# Mutating a minibinder against a Rhizobium album protein

The target is the major tropism determinant N-terminal domain-containing protein from Rhizobium album.

Target sequence: MGALLVPKGTRSTFNSRVSANALVEGRLYFLTDDKRLVVATGANTFVEVQPYDVDTAKLDLAQTFTAAQRAAFATLTDAATVTPNFALANDFLWTIAGTRTLANPTNLVADQKGAIIITTSGANRGITCGSYWKFAGGTAPVLSTASGAVDRLDYHVISSTVIHANHVKDYR

Starting binder: SYYKLKKLKAKPFSDEEIDRGIQRLLELLVKEDEEDEDEDSPYVRVPLSKFSDELLRFIYSNFKHYEIEN

Every structure and binding outcome here comes from computation, not experiment.

## E34->S + P42->K + V46->M + E69->V

In the starting binder, P42, V46 and E69 make backbone hydrogen bonds to target K8, L4 and A3 respectively, while E34 grazes target K35. The variant is predicted to bind more weakly, so the start remains the incumbent. All three bonds survive and binder D36 gains a salt bridge to target K8, so the contacts do not explain the loss.

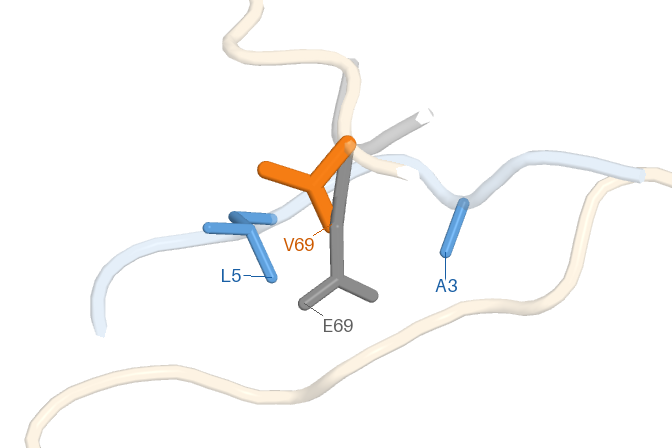
E69->V beside target A3 and L5, with the old side chain gray, the new one orange and target residues blue. Dashes in these pictures mark polar contacts in a single prediction; the discussion ignores those that don't recur across predictions.

## V44->F + R45->K + P47->N + I59->A

On the binder's first strand, V44 pairs with target V6 and rests against K8 and F30, while R45 lies on target A3 and L5. Binder P47 and I59 make only glancing contact. These mutations are predicted to be severely damaging and are dropped. No reliable complex emerges; perhaps phenylalanine cannot fit the space valine occupies.

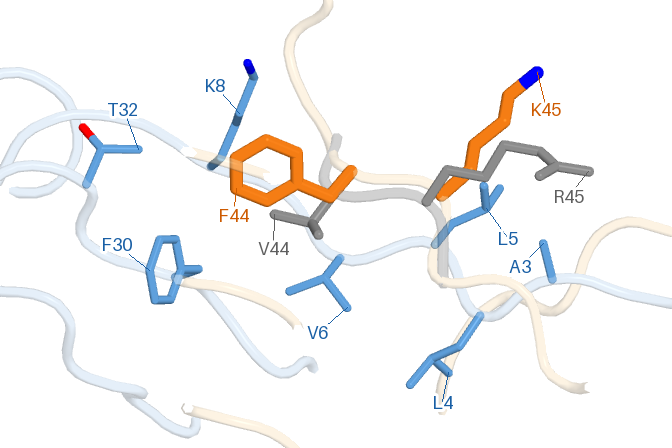
V44->F and R45->K with target A3, L5, V6, K8 and F30.

## I22->L + D33->Y + F63->L + K64->P

On the binder's first helix, I22 touches target V49 and P51, and D33 forms a salt bridge with target K8. In a binder loop, F63 covers target L28 and V39, and K64 skims G26. Predicted affinity increases, making this the incumbent. Y33 spreads across target K8, F30 and T32, L22 meets V39 and V49, L63 keeps L28, and P64 settles on G26. The surface buried by tyrosine may outweigh the lost salt bridge, though no mutation is isolated.

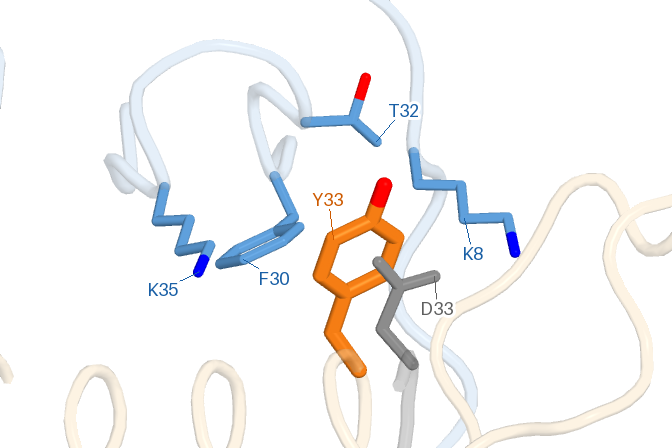
D33->Y among target K8, F30, T32 and K35.

## L25->F + L29->I + E39->A + E67->N

Binder L25 brushes target L4 and L28, L29 sits against V6, F30 and L37, E39 is near K8, and E67 pairs with the L5 backbone. The variant is expected to be a weaker binder and is set aside. F25 gains closer contact and I29 keeps its partners, but binder Q23 switches its hydrogen bond from target Q50 to Y52. The added bulk may displace the helix.

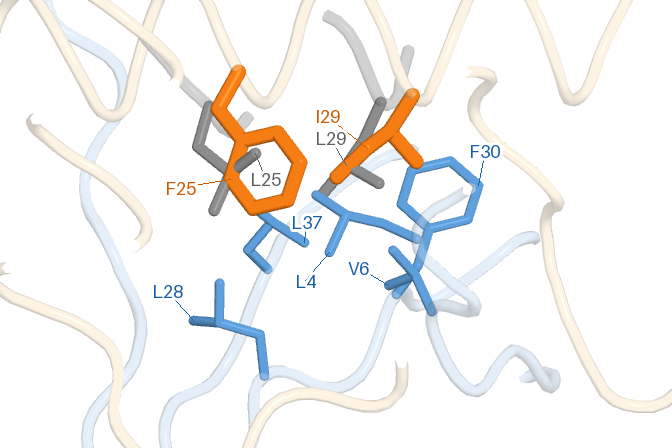
L29->I and L25->F facing target L4, V6, L28, F30 and L37.

## Q23->F + P42->K + V44->P + E69->V

All four binder residues hydrogen-bond to the target backbone, at Q50, K8, V6 and A3 respectively. Predicted affinity decreases sharply, and the incumbent stands. There is no credible bound structure to inspect, but proline is the natural suspect: it lacks the amide hydrogen needed for regular strand pairing.

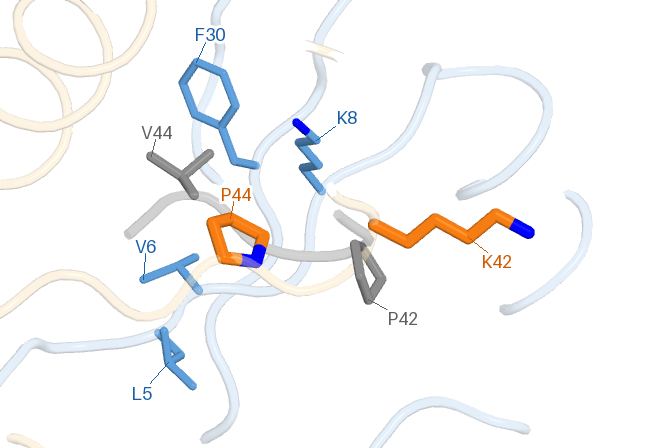
V44->P and P42->K laid onto the incumbent's pose, with target L5, V6, K8 and F30.

## Q23->K + L25->I + P42->Q

Binder Q23 bonds to the target Q50 backbone and leans on Y52, L25 lightly meets target L4 and L28, and P42 pairs with target K8. The mutations are predicted to be harmless, but bring no gain and are not kept. K23 reproduces glutamine's contacts, I25 remains loosely engaged, and Q42 keeps a backbone bond that presumably needs no particular side chain.

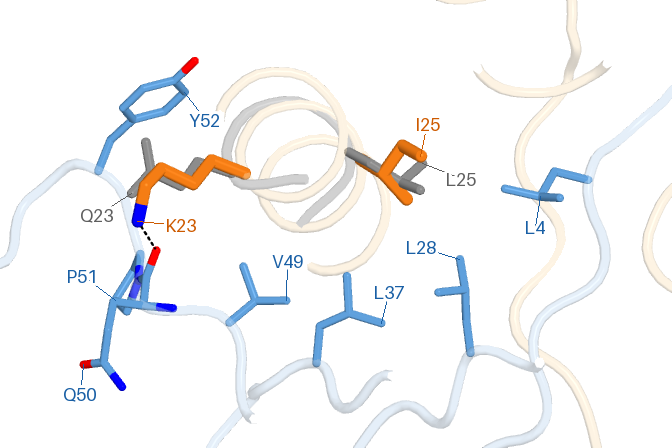
Q23->K and L25->I near target L4, L28, L37, Q50 and Y52.

## L22->Y + Q23->K + L25->I + L48->M

The mutations at 23 and 25 return, joined by changes at binder L22, which touches target V39 and V49, and L48, which lies over target G2 and A3. This variant is predicted to bind more tightly and becomes the incumbent. Y22 additionally reaches target L28, and M48 reaches L4. Since K23 and I25 were part of a neutral set, these two longer side chains probably supply the gain by covering more hydrophobic surface.

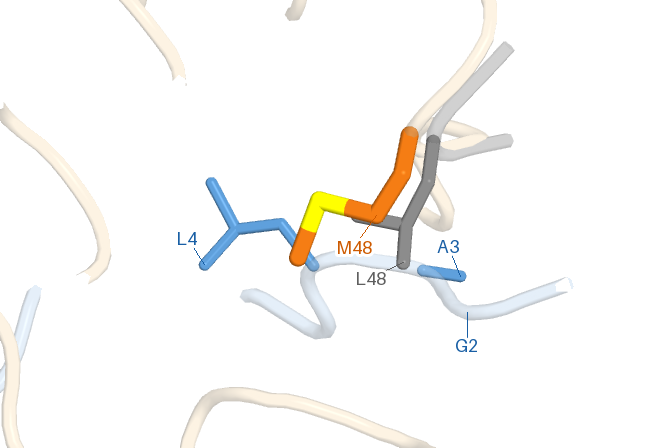
L48->M alongside target G2, A3 and L4.

## K4->R + K23->G + Y33->R + P47->A

Binder K23 engages target Q50 and Y52, and Y33 covers target K8, F30, T32 and K35; binder K4 and P47 make little or no contact. The set is predicted to be very harmful and is discarded. R33 hardly reaches target F30, and G23 loses the hydrogen bond. Arginine probably sits poorly between two target lysines, and glycine may loosen the helix.

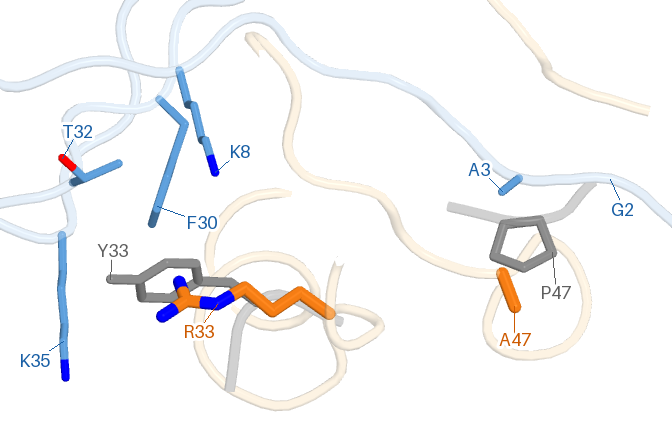
Y33->R and P47->A with target G2, A3, K8, F30, T32 and K35.

## L8->A + L29->A + Y33->F + M48->L

Binder L29 and Y33 share target F30, M48 extends to target L4, and binder L8 has no lasting partner. Predicted affinity is essentially unchanged, so the incumbent stays. A29 keeps only target F30, F33 loses K8, and L48 trades L4 for M1. Binder I25 moves closer to target L28 and L37, so gains and losses may cancel.

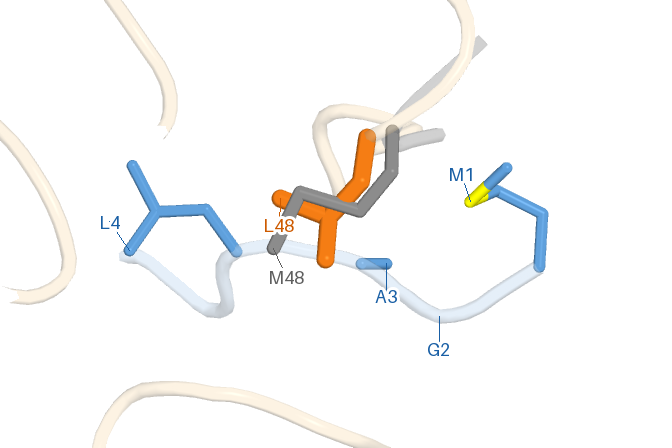
M48->L next to target M1, G2, A3 and L4.

## L26->E + Y33->F + E39->D + P47->I

Binder L26 nestles among target R36, L37 and P51, Y33 covers the target F30 patch, and E39 and P47 are peripheral. Predicted affinity decreases, and nothing is carried forward. E26 hydrogen-bonds to target L37 and Q50, and D39 forms a salt bridge with K8, but binder K23 loses both partners and F33 retains only target F30 and T32. Burying a carboxylate may cost more than the new bonds repay.

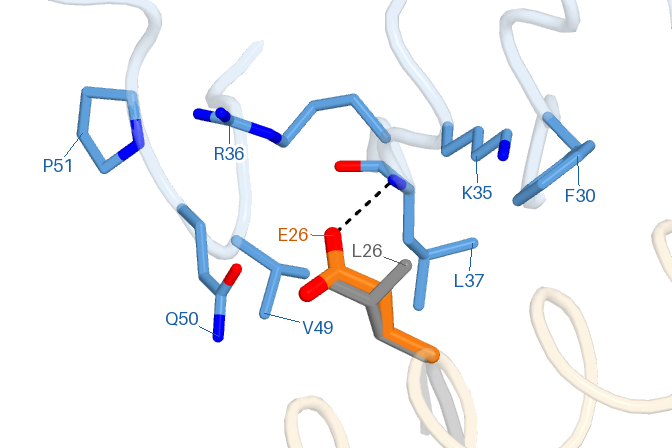
L26->E amid target R36, L37, V49, Q50 and P51.

## P12->N + L29->A + E54->D

Of these binder residues, only L29 steadily touches the target, at V6, F30 and L37. The combination is predicted to be advantageous and takes over as incumbent. A29 retains just target F30, but the binder's N-terminal loop gains contacts: Y3 meets target V39 and V47, and K6 bonds to target E25. A29 also appeared in a neutral variant, so it cannot simply take the credit. Losing P12 may free the loop to settle.

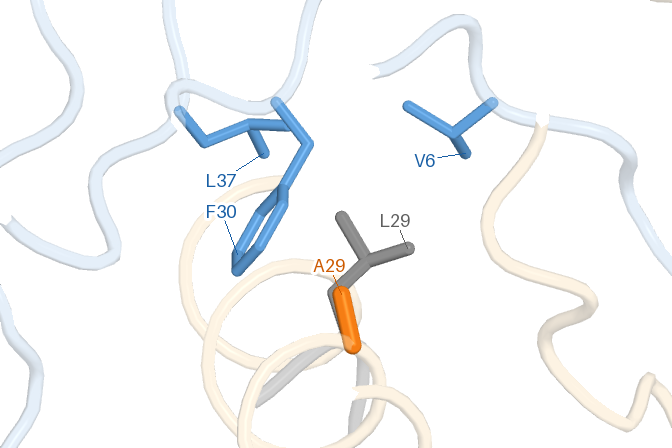
L29->A opposite target V6, F30 and L37.

## Y2->M + E34->Q + M48->S

Binder Y2 lies on target V47 and bonds to the E48 backbone, E34 forms a salt bridge with target K35, and M48 spans target G2 to L4. The variant is expected to be a much weaker binder and is rejected. M2 disengages, along with binder Y3 and K6, Q34 loses the salt bridge, and S48 holds only target G2. Lost hydrophobic cover at two separate sites is a plausible cause.

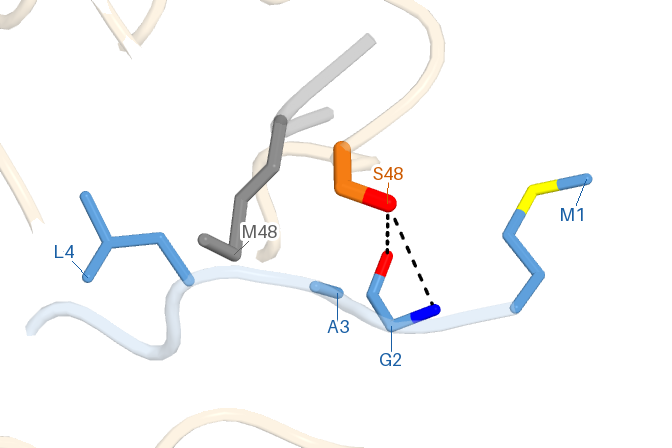
M48->S beside target M1, G2, A3 and L4.

## L5->I + I25->T + Y43->V + F51->L

Binder L5 touches target T41, I25 meets target L4, L28 and L37, Y43 runs along target L5 to P7, and F51 rests on target L4. These mutations are predicted to be harmful, leaving the incumbent in place. Although I5 adds target E25 and G26, T25 keeps only L37, V43 misses P7, and L51 scarcely reaches L4. Thinner hydrophobic packing probably dominates.

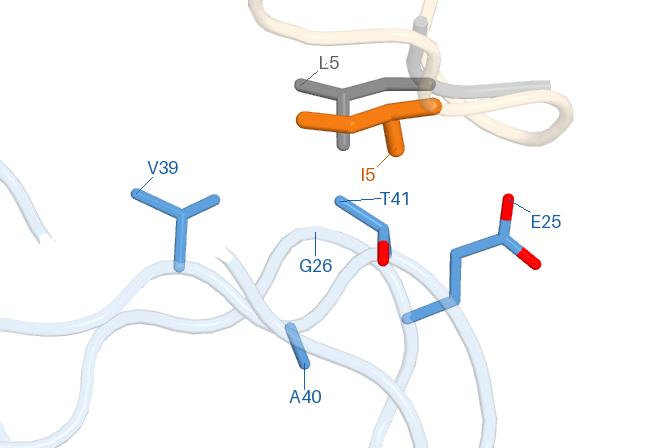
Binder L5->I near target E25, G26 and T41.

## Y22->L + K23->Q + A29->L + M48->L

Four binder positions revert to earlier residues. Y22 currently touches target L28, V39 and V49, K23 holds Q50 and Y52, A29 meets F30, and M48 reaches L4. The variant is predicted to bind far more weakly and is dropped. L29 regains target V6 and L37, but L22 loses L28, L48 loses L4, and binder Y3 and K6 let go. Q23 and L48 each featured in a neutral comparison, which points tentatively to position 22 or a combined effect.

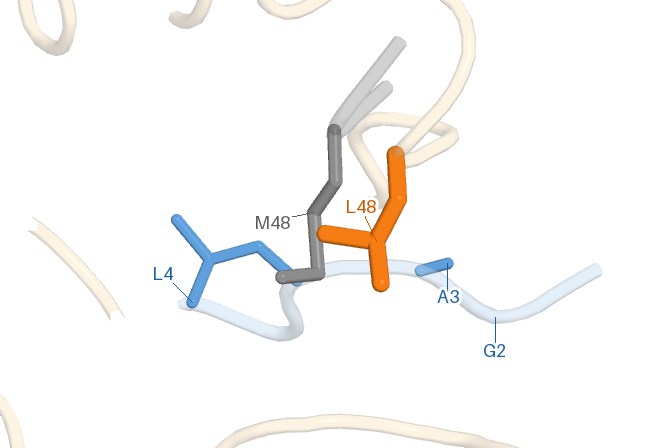
M48->L with target G2, A3 and L4.

## Y3->F + Y22->I + P64->D

Binder Y3 and Y22 converge on target V39, while P64 grazes target R27. The changes are predicted to be damaging and are not adopted. F3 has no stable contact, I22 falls short of target L28, and D64 stays peripheral. The two tyrosines may cover this surface together, though their contributions cannot be separated.

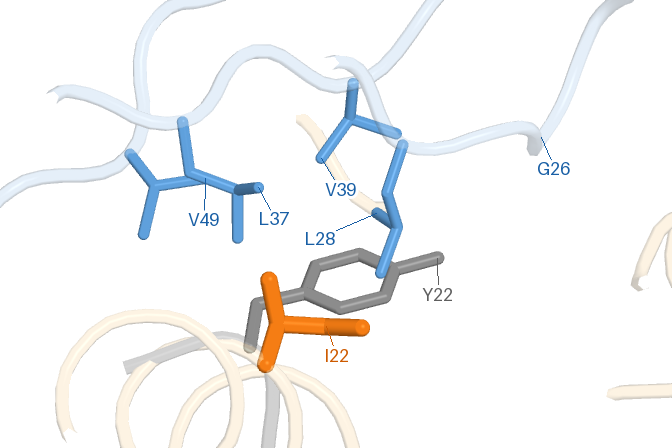
Y22->I facing target L28, V39 and V49.

## K23->Y + L26->V + V44->A

Binder K23 bonds to target Q50, L26 contacts target R36, L37 and P51, and V44 sits against target K8 and F30. Predicted affinity decreases greatly, and the incumbent holds. Y23 lies on target P51 and Y52 without the hydrogen bond, V26 keeps only L37, and A44 loses K8 while preserving its strand pairing. Binder Y3 and K6 also detach. The smaller side chains at 26 and 44 probably leave gaps.

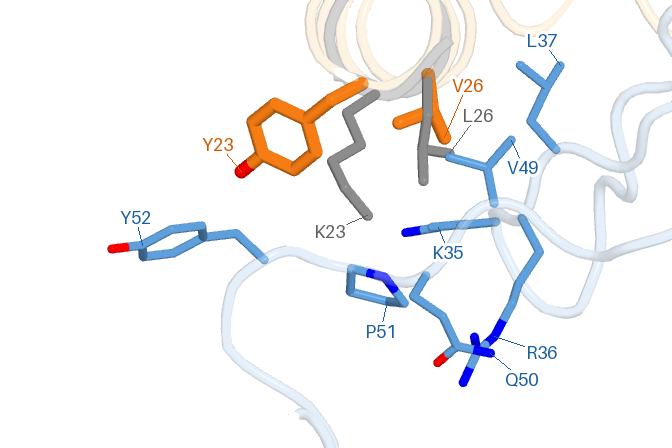
L26->V and K23->Y among target R36, L37, Q50, P51 and Y52.

## K6->S + I25->T + S49->K + I68->F

Binder K6 bonds through its backbone to target E25, I25 contacts target L4, L28 and L37, S49 touches target M1, and I68 skims target A3. This set is predicted to be highly damaging and is discarded. S6 keeps its bond and F68 gains target L4, but K49 drifts from M1 and T25 again loses L4 and L28. Both variants carrying T25 lose predicted affinity, suggesting that a hydroxyl is unwelcome among these leucines.

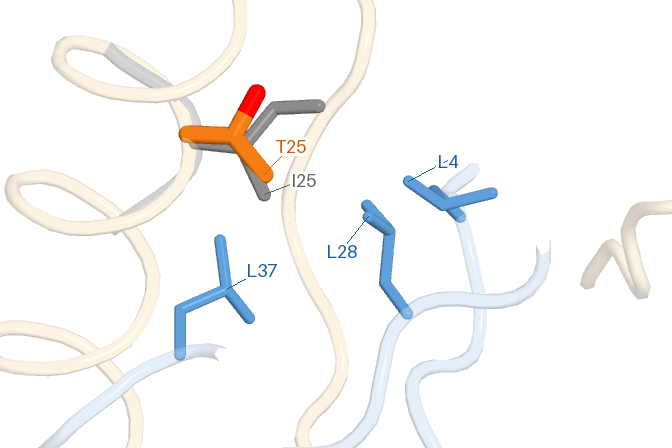
I25->T against target L4, L28 and L37.

## The final design and what the target wants

The best design is the incumbent established by P12->N + L29->A + E54->D. Relative to the start it also carries I22->Y + Q23->K + L25->I + D33->Y + L48->M + F63->L + K64->P. It is predicted to bind far more tightly, with a confidently modelled interface.

Final binder: SYYKLKKLKAKNFSDEEIDRGYKRILELAVKEYEEDEDEDSPYVRVPMSKFSDDLLRFIYSNLPHYEIEN

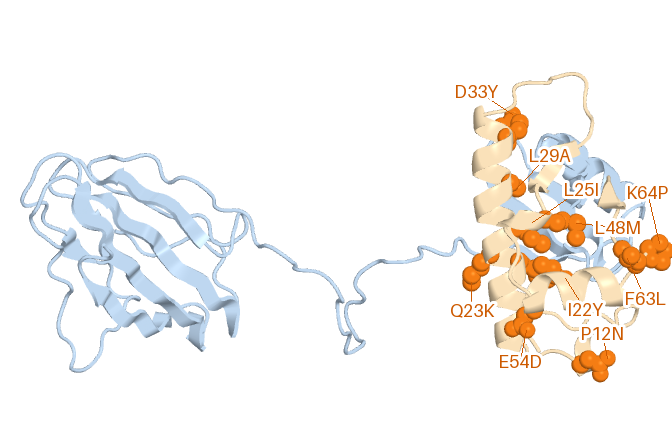
The final complex, with the target pale blue, the binder pale orange and side chains that differ from the start as orange spheres.

The predictions favor backbone pairing along the target's N-terminal strand, through binder positions 42, 44, 46, 48, 67 and 69. Valine suits 44, with Y43, M48 and F51 covering the neighboring hydrophobic surface.

On the binder helix, they favor tyrosine at 22 to reach target L28, a long hydrogen-bond donor at 23, aliphatic residues at 25 and 26, and an aromatic ring at 33 over target F30. Alanine suffices at 29. Binder Y2 and Y3 extend the interface onto target V47.

The predictions disfavor variants with proline, phenylalanine or alanine at 44, polar residues at 25 or 26, glycine at 23, arginine at 33 or serine at 48. Because the mutations come in groups, each preference is an inference, but added polar bonds repeatedly fail to raise predicted affinity when hydrophobic packing is lost.